The starting design was an antibody Fv modelled against the C-terminal tail of a Bacteroides serine acetyltransferase.

Target: MKFEHYNTRNGSEIDIPIPTSYRDCLELLKSDYFRIFGRVDSLGVIWLKSFRDRALKHLFWLRFASYRGCFYPICKLRHEHYKLKYDCRVHAGSKIGYGLYLGHAMSMCVSIRCIIGNNVNLSQMSNIGTNEGNQAIIGNNVYIGPMTCLIEGVHIGENSLIGAGSIVTKDVYSNSTVVGNPGRVIGENKHPEYIQNRWLIKR

Starting design: VH: QVQLVQSGAEVKKPGASVKVSCKASGYDLSKAVTHWVRQAPGQGLEWIGEFIAYKDILNYNEKFKSKATMTVDTSTNTAYMELSSLRSEDTAVYYCASNSDRTDRVGMEYWGQGTLVTVSS VL: DIQMTQSPSSLSASVGDRVTITCSASSSNSYFYWYQQKPGKAPKLLIYDASKRLSGVPSRFSGSGSGTDYTFTISSLQPEDIATYYCQQDYYDHSTFGQGTKVEIK

Modelled complex:
């Protein structure tokens, strides 16, 4: 596993795991699986469960398509298939930390250039846009509620909660709750428990 | 609330073994990291090792690798540490500590009350 | 031989003084922690990730540093701050405590 280091404009530090083998892809998949089920199982068990869980199916192929190995063509095709089938545009080419949680895995549109930290929740109908000179960066342990729009390449500080239906056009400081259109900080994050089964981050 | 309750003090002779228990409540030990730390009388803290339960990873301080054995019983939400071949220099207070299941960091936010193990002839 | 050097080993200061404790580590990362231990009690985590205060920790306690050098500061020493303070670094599969700094009044 190779690591890339990013910072949000508000100073949140993010270490992004980059797979260098299929063993690394499996570790990333196990981290996503842990977010859903609160345990780790073998590849075979994860594979079988993916037939009954659309978020897990999407993550399965996303993680194996994130490494350019000997199976890349088929993993990429399967990944592209499920992006289309589920209307869930979360891309294997993006920089995505451990333990991504896809709430209902539907109607999502996340820029491939978005950097997604560790233990992030992306809820249904969420949208993350960027522009040519400004990448969106989502800090560790951020909860992004359903029907949200994060635009203009905003940076979301770690441990923040983006409330359902919010339109976020400005950077968000760490440990904040944001609601509304336009999104505004209404206080600290009062619901850290929304991020369940957090995957341990070590270097 | 999160709480770690350890077994009571033990007095052992050199060469014996001891098994210290650490019962967790308020969180699921199988989703967390459990650390063991010792403190000899008048001395600083020494890290013995960690058990990352959901990853099934055991990391030992090299000094204790042949001395300590860490295990977890998820059905009782209890961690154990067994010390073998006890010597007088193993006399110390032994702590369990955890990050709980509420964080992604290894920082030891929650501590047991400590278990005094006395090794004397 | 991963080494952690904490200094000073002890210090004596007056109420209201600024107290500074340093730790140097052989490896560079920000997974650095500060603990307070009062006599007869288990340690208490104060600072995580080098500079972040745990909820409920008084604002007079702060941490800073990067790379291999880290500093813990009590901005205005209070009588209840008499304790031994430990740094800790987590690095891959290993964790190490500093030797401790005993802080006393006067």
């Amino acid at each position: 596993m190779k690591f890339e280091h990013y910072n949000t404009r508000n100073g949140s530090e993010i270490d992004i795991p980059i797979p260098t083998s299929y063993r690394d892809c499996l570790e990333l998949l196990k981290s996503d699986y842990f977010r859903i089920f609160g345990r780790v199982d073998s590849l075979g068990v994860i594979w079988l469960k993916s037939f009954r869980d659309r978020a897990l199916k999407h993550l399965f192929w996303l993680r194996f398509a994130s490494y350019r190995g000997c199976f890349y063509p088929i993993c990429k095709l399967r990944h592209e298939h499920y992006k289309l089938k589920y209307d869930c545009r979360v891309h294997a080419g993006s920089k995505i930390g451990y333990g991504l949680y896809l709430g209902h895995a539907m109607s999502m549109c996340v820029s491939i250039r978005c950097i997604i930290g560790n233990n992030v929740n992306l809820s249904q109908m969420s949208n993350i846009g960027t522009n040519e000179g400004n990448q969106a960066i989502i800090g560790n342990n951020v909860y992004i509620g359903p029907m949200t729009c994060l635009i203009e390449g905003v940076h979301i500080g770690e441990n923040s909660l983006i409330g359902a239906g919010s339109i976020v056009t400005k950077d968000v400081y760490s440990n904040s709750t944001v609601v509304g259109n336009p999104g505004r900080v209404i206080g600290e994050n009062k619901h850290p428990e929304y991020i369940q089964n957090r995957w341990l981050i070590k270097r | 609330q999160v709480q770690l309750v350890q077994s009571g003090a033990e007095v052992k002779k050199p060469g014996a073994s001891v098994k210290v228990s650490c019962k967790a409540s308020g969180y699921d030990l199988s989703k967390a990291v459990t650390h063991w730390v010792r403190q000899a009388p008048g001395q600083g803290l020494e890290w013995i090792g960690e058990f990352i339960a959901y990853k099934d990873i055991l990391n030992y301080n090299e000094k204790f690798k042949s001395k300590a054995t860490m295990t977890v019983d998820t059905s009782t939400n209890t961690a154990y540490m067994e010390l073998s071949s006890l010597r007088s220099e193993d006399t110390a207070v032994y702590y369990c500590a955890s990050n709980s299941d509420r964080t992604d960091r290894v920082g030891m936010e929650y501590w047991g009350q400590g278990t005094l193990v006395t090794v004397s002839s | 031989d991963i080494q952690m050097t904490q200094s000073p080993s002890s210090l004596s200061a007056s109420v209201g003084d600024r107290v500074t404790i340093t730790c140097s580590a052989s490896s560079s990362n920000s997974y650095f922690y500060w603990y307070q231990q009062k006599p007869g009690k288990a340690p208490k985590l104060l600072i995580y990730d080098a500079s972040k205060r745990l909820s409920g920790v008084p604002s007079r306690f702060s941490g800073s540093g990067s790379g291999t050098d880290y500093t813990f500061t009590i901005s205005s020493l209070q009588p209840e701050d008499i304790a031994t303070y430990y740094c800790q670094q987590d690095y891959y599969d290993h964790s190490t405590f500093g030797q401790g700094t005993k802080v006393e009044i006067k």

All structures and effects on binding were a model's predictions, plausible perhaps, but never measured. Numbering is sequential along each chain; binder residues are marked VH or VL, and unmarked residues are the target's.

VH V33, VH I52 and VH V106 gathered around L200, while VH Y54 lay against F34 and W199. VH D104 paired its backbone with that of I201. VH E50 and VL D90 formed salt bridges with K202, and VL Y31 lay along the end of the tail. Each round mutated the best design so far, the parent.

Round 1 tried VH A32V, VH K55Q and VL Y91A. The alanine had no stable contact, the lysine touched W199 and hydrogen-bonded to the L200 backbone, and the tyrosine grazed R203. With these introduced, predicted affinity fell sharply. The variant could not be placed reliably, leaving no contacts to explain the drop.

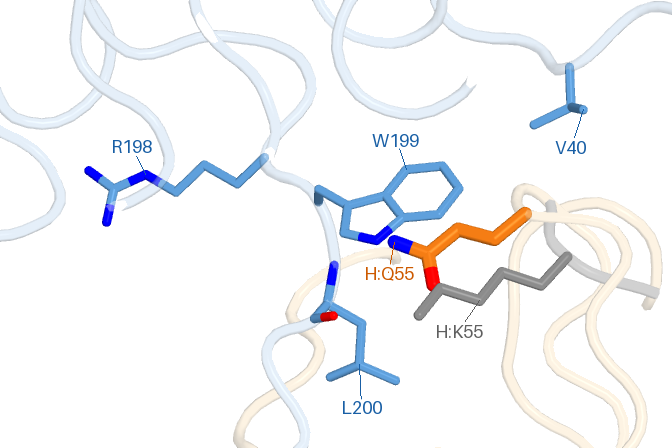
VH K55Q near V40, R198, W199 and L200, with the old side chain gray, the new one orange and target residues blue. Each close-up shows one of several predicted models, with close polar atoms joined by dashes; the text follows the consensus of the predictions, so the two can differ.

Round 2 paired VH K55Q, beside W199 and L200, with VH R105A, whose arginine brushed N140, L200 and I201. The computed binding outlook was strongly negative. Again no dependable pose emerged. Both rounds shared the glutamine, but neither tested it alone.

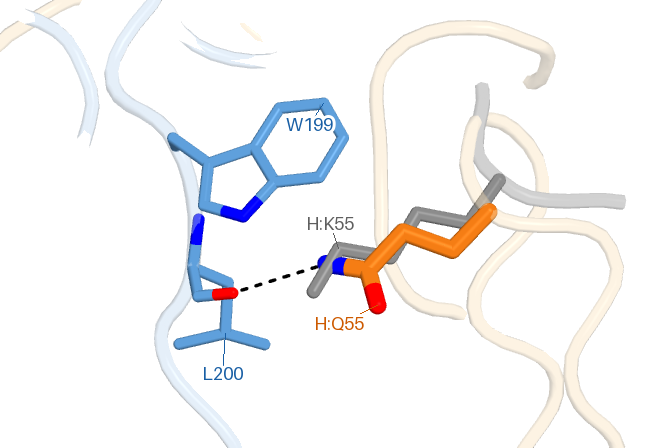
VH K55Q beside W199 and L200.

Round 3 combined VH K31E, VH R105M and VL Y91L. The lysine rested on F34 and G38 and hydrogen-bonded to N197; the others made only glancing contacts. Predicted status: affinity greatly diminished versus the parent. In a different pose, the methionine lay on F34, W199 and L200, while the glutamate and leucine found no partner. The new hydrophobic side chain may have favored a competing arrangement.

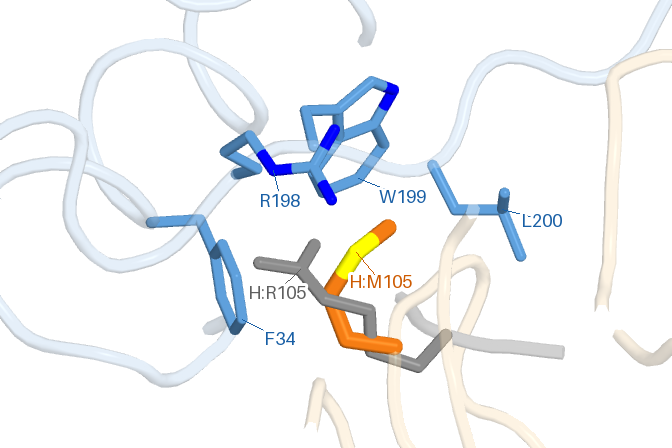
VH R105M with F34, R198, W199 and L200, the parent superimposed on the variant.

Round 4 made VH A32V, VH Y54F and VL Y92K. The alanine was off the target, VH Y54 hydrogen-bonded to the L200 backbone beside F34 and W199, and VL Y92 engaged K202 and R203. With these in place, predicted affinity rose, and the variant became the parent. VH F54 packed against F34, W199 and L200, suggesting that a plain ring suited this nonpolar patch. VL K92 kept a backbone hydrogen bond to R203, and VH V32 stayed out of contact. VH R102 gained P192 and R198, although the bonds from VH K55 to L200 and VL D90 to K202 lapsed. No single mutation could be credited.

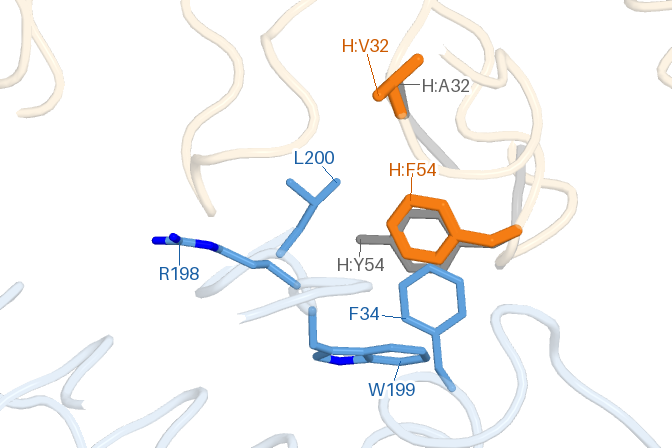
VH Y54F and VH A32V with F34, R198, W199 and L200.

Round 5 tested VH D101Y and VH T103D, both at residues that skimmed R198. The modelled outlook for binding was strongly negative. The tyrosine made no lasting contact, and the new aspartate formed no salt bridge with R198. VH R102 left P192 and VH D104 stopped packing against I201, so the mutations may have reshaped CDR-H3.

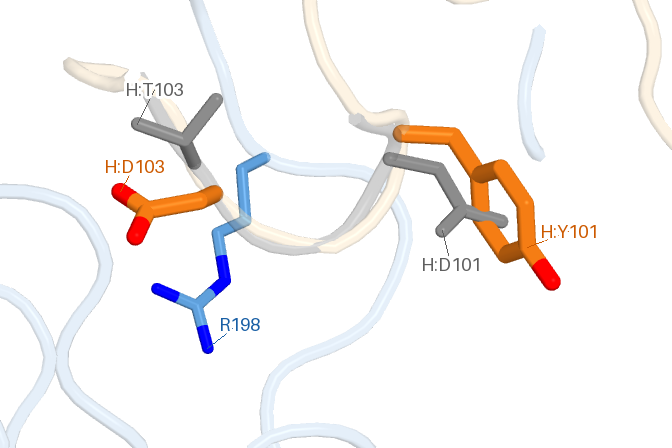
VH T103D and VH D101Y near R198.

Round 6 brought VH I52F, VH I57W and VH D104A. VH I52 touched L200, VH I57 had no regular partner, and the aspartate hydrogen-bonded to N141 and leaned on I201. Predicted status: affinity far below the parent's. No trustworthy pose was found. Added bulk in CDR-H2 and removal of a polar anchor were both possible causes.

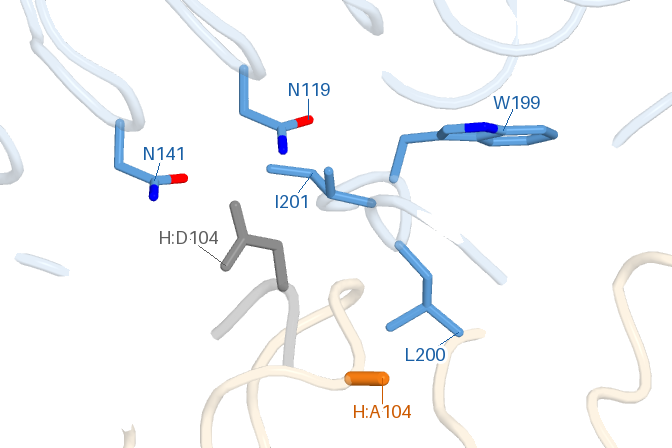
VH D104A with N119, N141, W199, L200 and I201, the variant superimposed on the parent's pose.

Round 7 joined VH R102K to VL D90L. The arginine lay on P192 with a backbone hydrogen bond to R198, and the aspartate now formed a salt bridge with R203. With the pair introduced, computed affinity fell steeply. The pose shifted, neither new residue held the target, and packing on F34 and L200 thinned. Removing an acid beside the basic tail probably contributed.

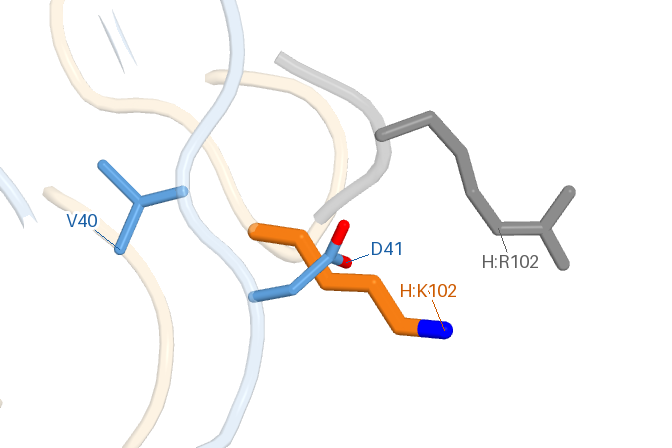
VH R102K near V40 and D41, the parent superimposed on the variant.

Round 8 tried VH I52F, VH F54L and VH T103A. The isoleucine touched L200, the phenylalanine spanned F34, W199 and L200, and the threonine grazed R198. The predicted binding outlook was strongly negative. VH F52 still reached L200, but VH L54 met only F34 and V40, and VH V33 lost L200. The hydrophobic cluster seemed to depend on shape as well as nonpolar character.

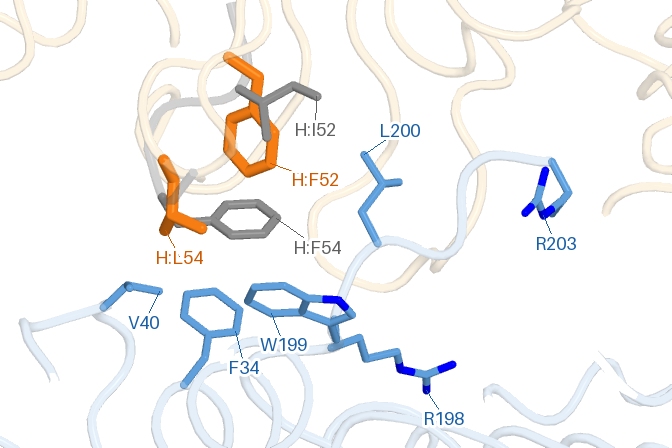
VH F54L and VH I52F with F34, V40, R198, W199, L200 and R203.

Round 9 made VH D104W, at the contact with N141 and I201, and VL K92S, at the backbone hydrogen bond to R203. Modelled status: affinity much reduced from the parent. The tryptophan settled on W199 in a shifted pose, and the serine only brushed the tail. A large ring was probably a poor substitute for a small hydrogen-bond acceptor.

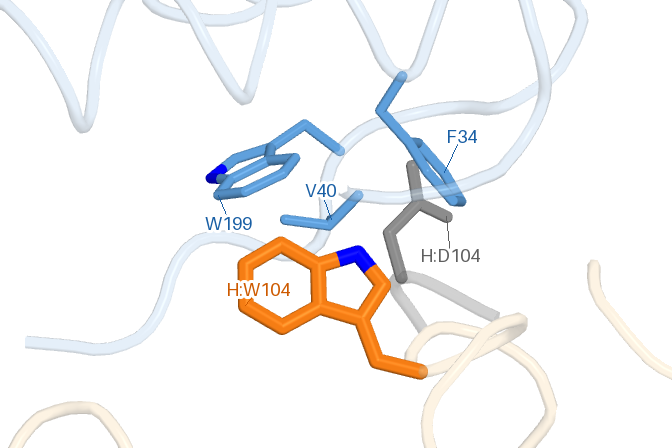
VH D104W with F34, V40 and W199, the parent superimposed on the variant.

Round 10 tested VH K31L and VL Y91D. The lysine touched F34 and G38 and hydrogen-bonded to N197; the tyrosine skimmed R203. With both introduced, predicted affinity held about steady, and the parent was kept. Leucine preserved the F34 and G38 packing without N197, and the aspartate remained marginal. The lysine's hydrocarbon stem may have mattered more than its charge.

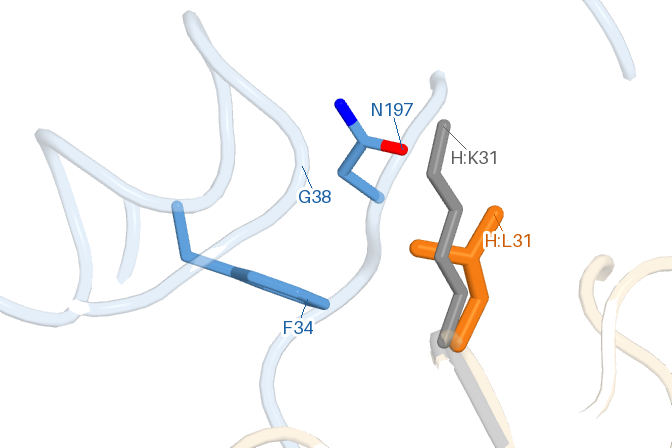
VH K31L beside F34, G38 and N197.

Round 11 combined VH D101N, VH D104F and VH V106I. The first residue grazed R198, the second held N141 and I201, and the third lay against L200 and R203. The computed outlook was strongly negative. The asparagine stayed peripheral, the phenylalanine covered N140, N141 and I201 without a hydrogen bond, and the isoleucine lost contact. VH R105 also came close to R203, so charge repulsion may have compounded those losses.

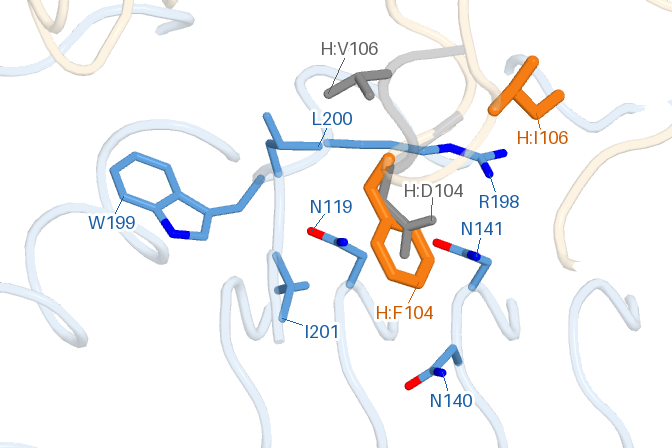
VH D104F and VH V106I with N119, N140, N141 and R198 through I201.

Round 12 paired VH R102H, at the contact with P192 and R198, with VL K52V, whose lysine formed a salt bridge with E158. Predicted status: affinity diminished versus the parent. Histidine preserved the arginine's contacts, whereas valine did not reach the target and VH K31 lost some packing. The missing salt bridge was a plausible cause, though not an isolated one.

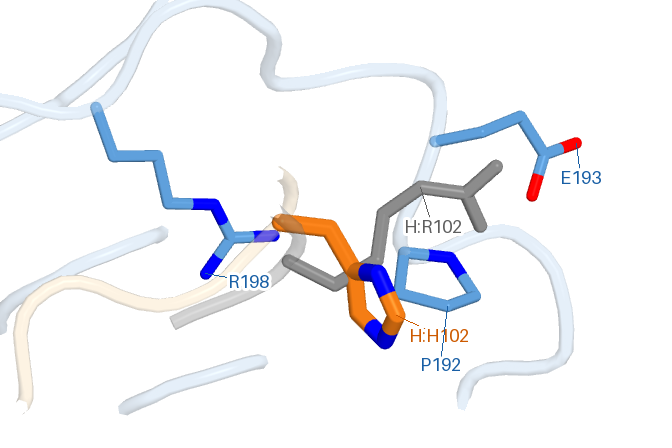
VH R102H beside P192, E193 and R198.

Round 13 returned to VH K55Q and VL Y91A. In this parent the lysine touched W199 and hydrogen-bonded to the R203 backbone, while the tyrosine brushed R203. With these introduced, predicted affinity rose, and the variant became the parent. Glutamine packed against W199 and L200 and hydrogen-bonded to the L200 backbone. VL A91 made a backbone hydrogen bond to K202, VL D90 regained its K202 salt bridge, and VL Y31 picked up D15 and I201. Trimming the tyrosine may have let the tail settle closer. Both mutations had been part of round 1, whose variant lacked only VH Y54F and VL Y92K, so their value apparently depended on one or both of those.

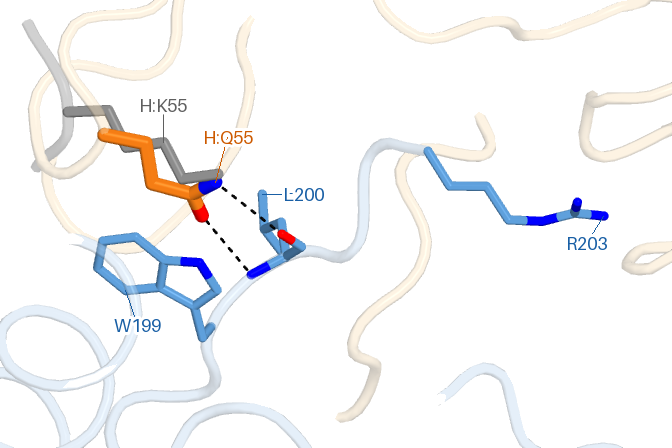
VH K55Q with W199, L200 and R203.

Round 14 tried VH K31E, at the contact with F34, G38 and N197, and VH D101H, on the fringe of R198. The expected effect on binding was strongly negative. Neither new residue engaged the target, the pose moved, and VH V33 and VH F54 lost L200 and W199 respectively. As in round 3, the glutamate accompanied a displaced binder, hinting that an acid was unwelcome where leucine had been tolerated.

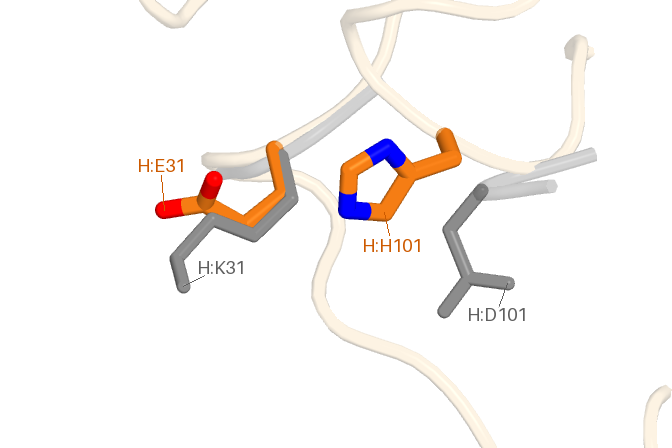
VH K31E and VH D101H, the parent superimposed on the variant.

Round 15 made VH F54Y, VH T103S and VH G107S. The phenylalanine covered F34, W199 and L200, the threonine skimmed R198 and L200, and the glycine had no stable contact. Computed status: affinity far below the parent's. Neither serine added a contact. The tyrosine hydrogen-bonded to the L200 backbone while VH Q55 lost its own bond there, suggesting competition for that backbone. VL Y31 also lost D15.

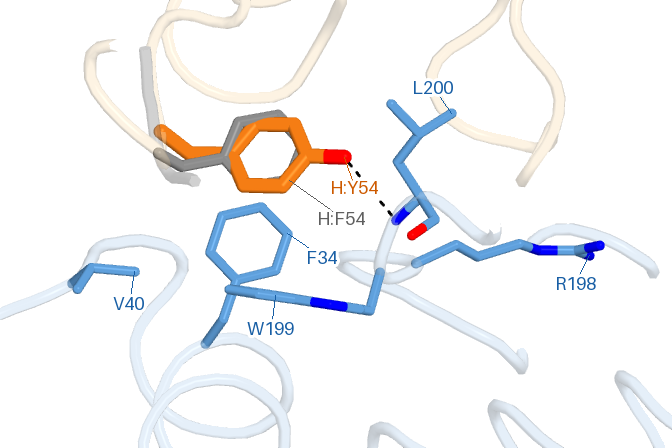
VH F54Y with F34, V40, R198, W199 and L200.

Round 16 combined VH F54H in the hydrophobic cluster, VH D101E at the edge of R198, and VH R102T at the contact with P192 and R198. With these introduced, modelled affinity fell sharply. Each new residue kept its predecessor's partners, though VH Q55 stopped packing against L200 and VH K31 against G38. The contacts explained little of so large a drop; histidine's polarity may have played a part.

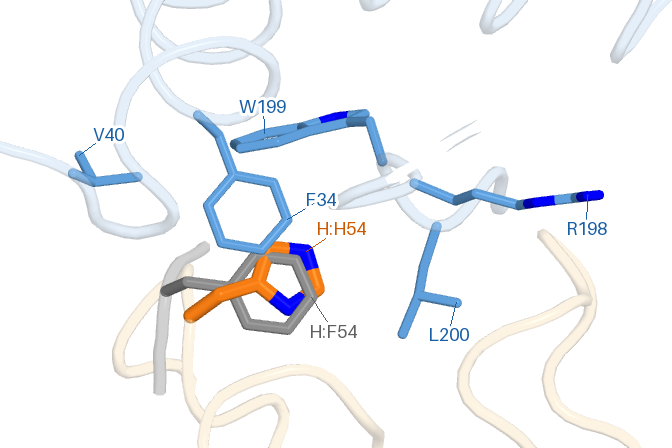
VH F54H with F34, V40, R198, W199 and L200.

Round 17 tested VH R102K and VH D104T. The arginine held P192 and R198, and the aspartate hydrogen-bonded to N119, N141 and the I201 backbone. The predicted binding outlook was strongly negative. Lysine kept the arginine's contacts, but threonine only rested against R198, and VH V106 and VL Y31 lost L200 and I201 respectively. Loss of the aspartate's hydrogen bonds seemed the likelier cause.

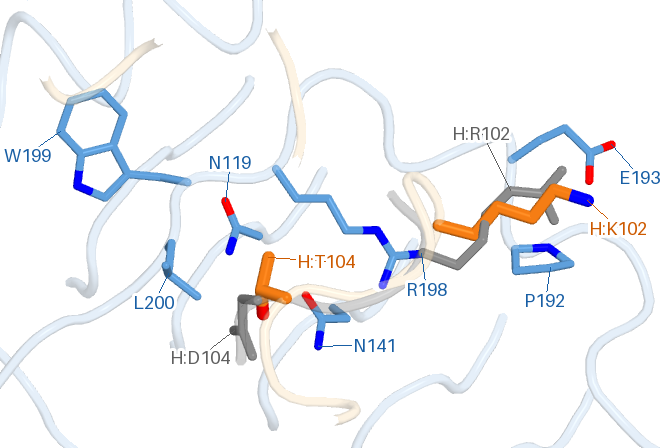
VH D104T and VH R102K with N119, N141, P192, E193 and R198 through L200.

The best design overall came from round 13 and carried VH A32V, VH Y54F, VH K55Q, VL Y91A and VL Y92K. It was predicted to bind far better than the start, with a confidently modelled interface.

Final design: VH: QVQLVQSGAEVKKPGASVKVSCKASGYDLSKVVTHWVRQAPGQGLEWIGEFIAFQDILNYNEKFKSKATMTVDTSTNTAYMELSSLRSEDTAVYYCASNSDRTDRVGMEYWGQGTLVTVSS VL: DIQMTQSPSSLSASVGDRVTITCSASSSNSYFYWYQQKPGKAPKLLIYDASKRLSGVPSRFSGSGSGTDYTFTISSLQPEDIATYYCQQDAKDHSTFGQGTKVEIK

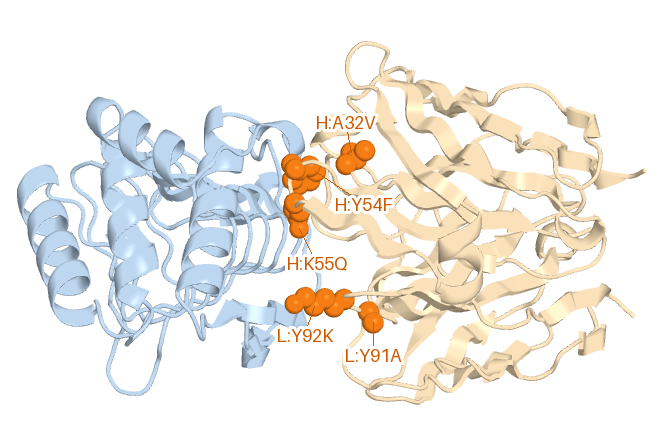
The final complex, with the target pale blue, the binder pale orange and side chains that differ from the start as orange spheres.

The predictions favored a binder that gripped the tail through both its side chains and its backbone. The F34, W199 and L200 patch was best served by phenylalanine at VH 54, with compact aliphatic residues at VH 33, VH 52 and VH 106 around L200. In that setting, glutamine at VH 55 and alanine at VL 91 together added hydrogen bonds to the tail. The favored polar anchors were aspartate at VH 104 for N119 and N141, acids at VH 50 and VL 90 for K202, and lysine at VL 52 for E158. VH R102 held P192 and R198, VL Y31 and VL K92 met R203, and VH 31 accepted lysine or leucine against F34.

The predictions disfavored replacing VH D104, placing an acid at VH 31, enlarging VH I52, giving VH 54 a polar or nonaromatic side chain, and removing the VL salt bridges. Every variant that altered CDR-H3 was predicted to bind worse, even when the mutated residues hardly met the target. Because mutations always came in groups, these preferences remained inferences, and a mutation that fared poorly in one background could still suit another.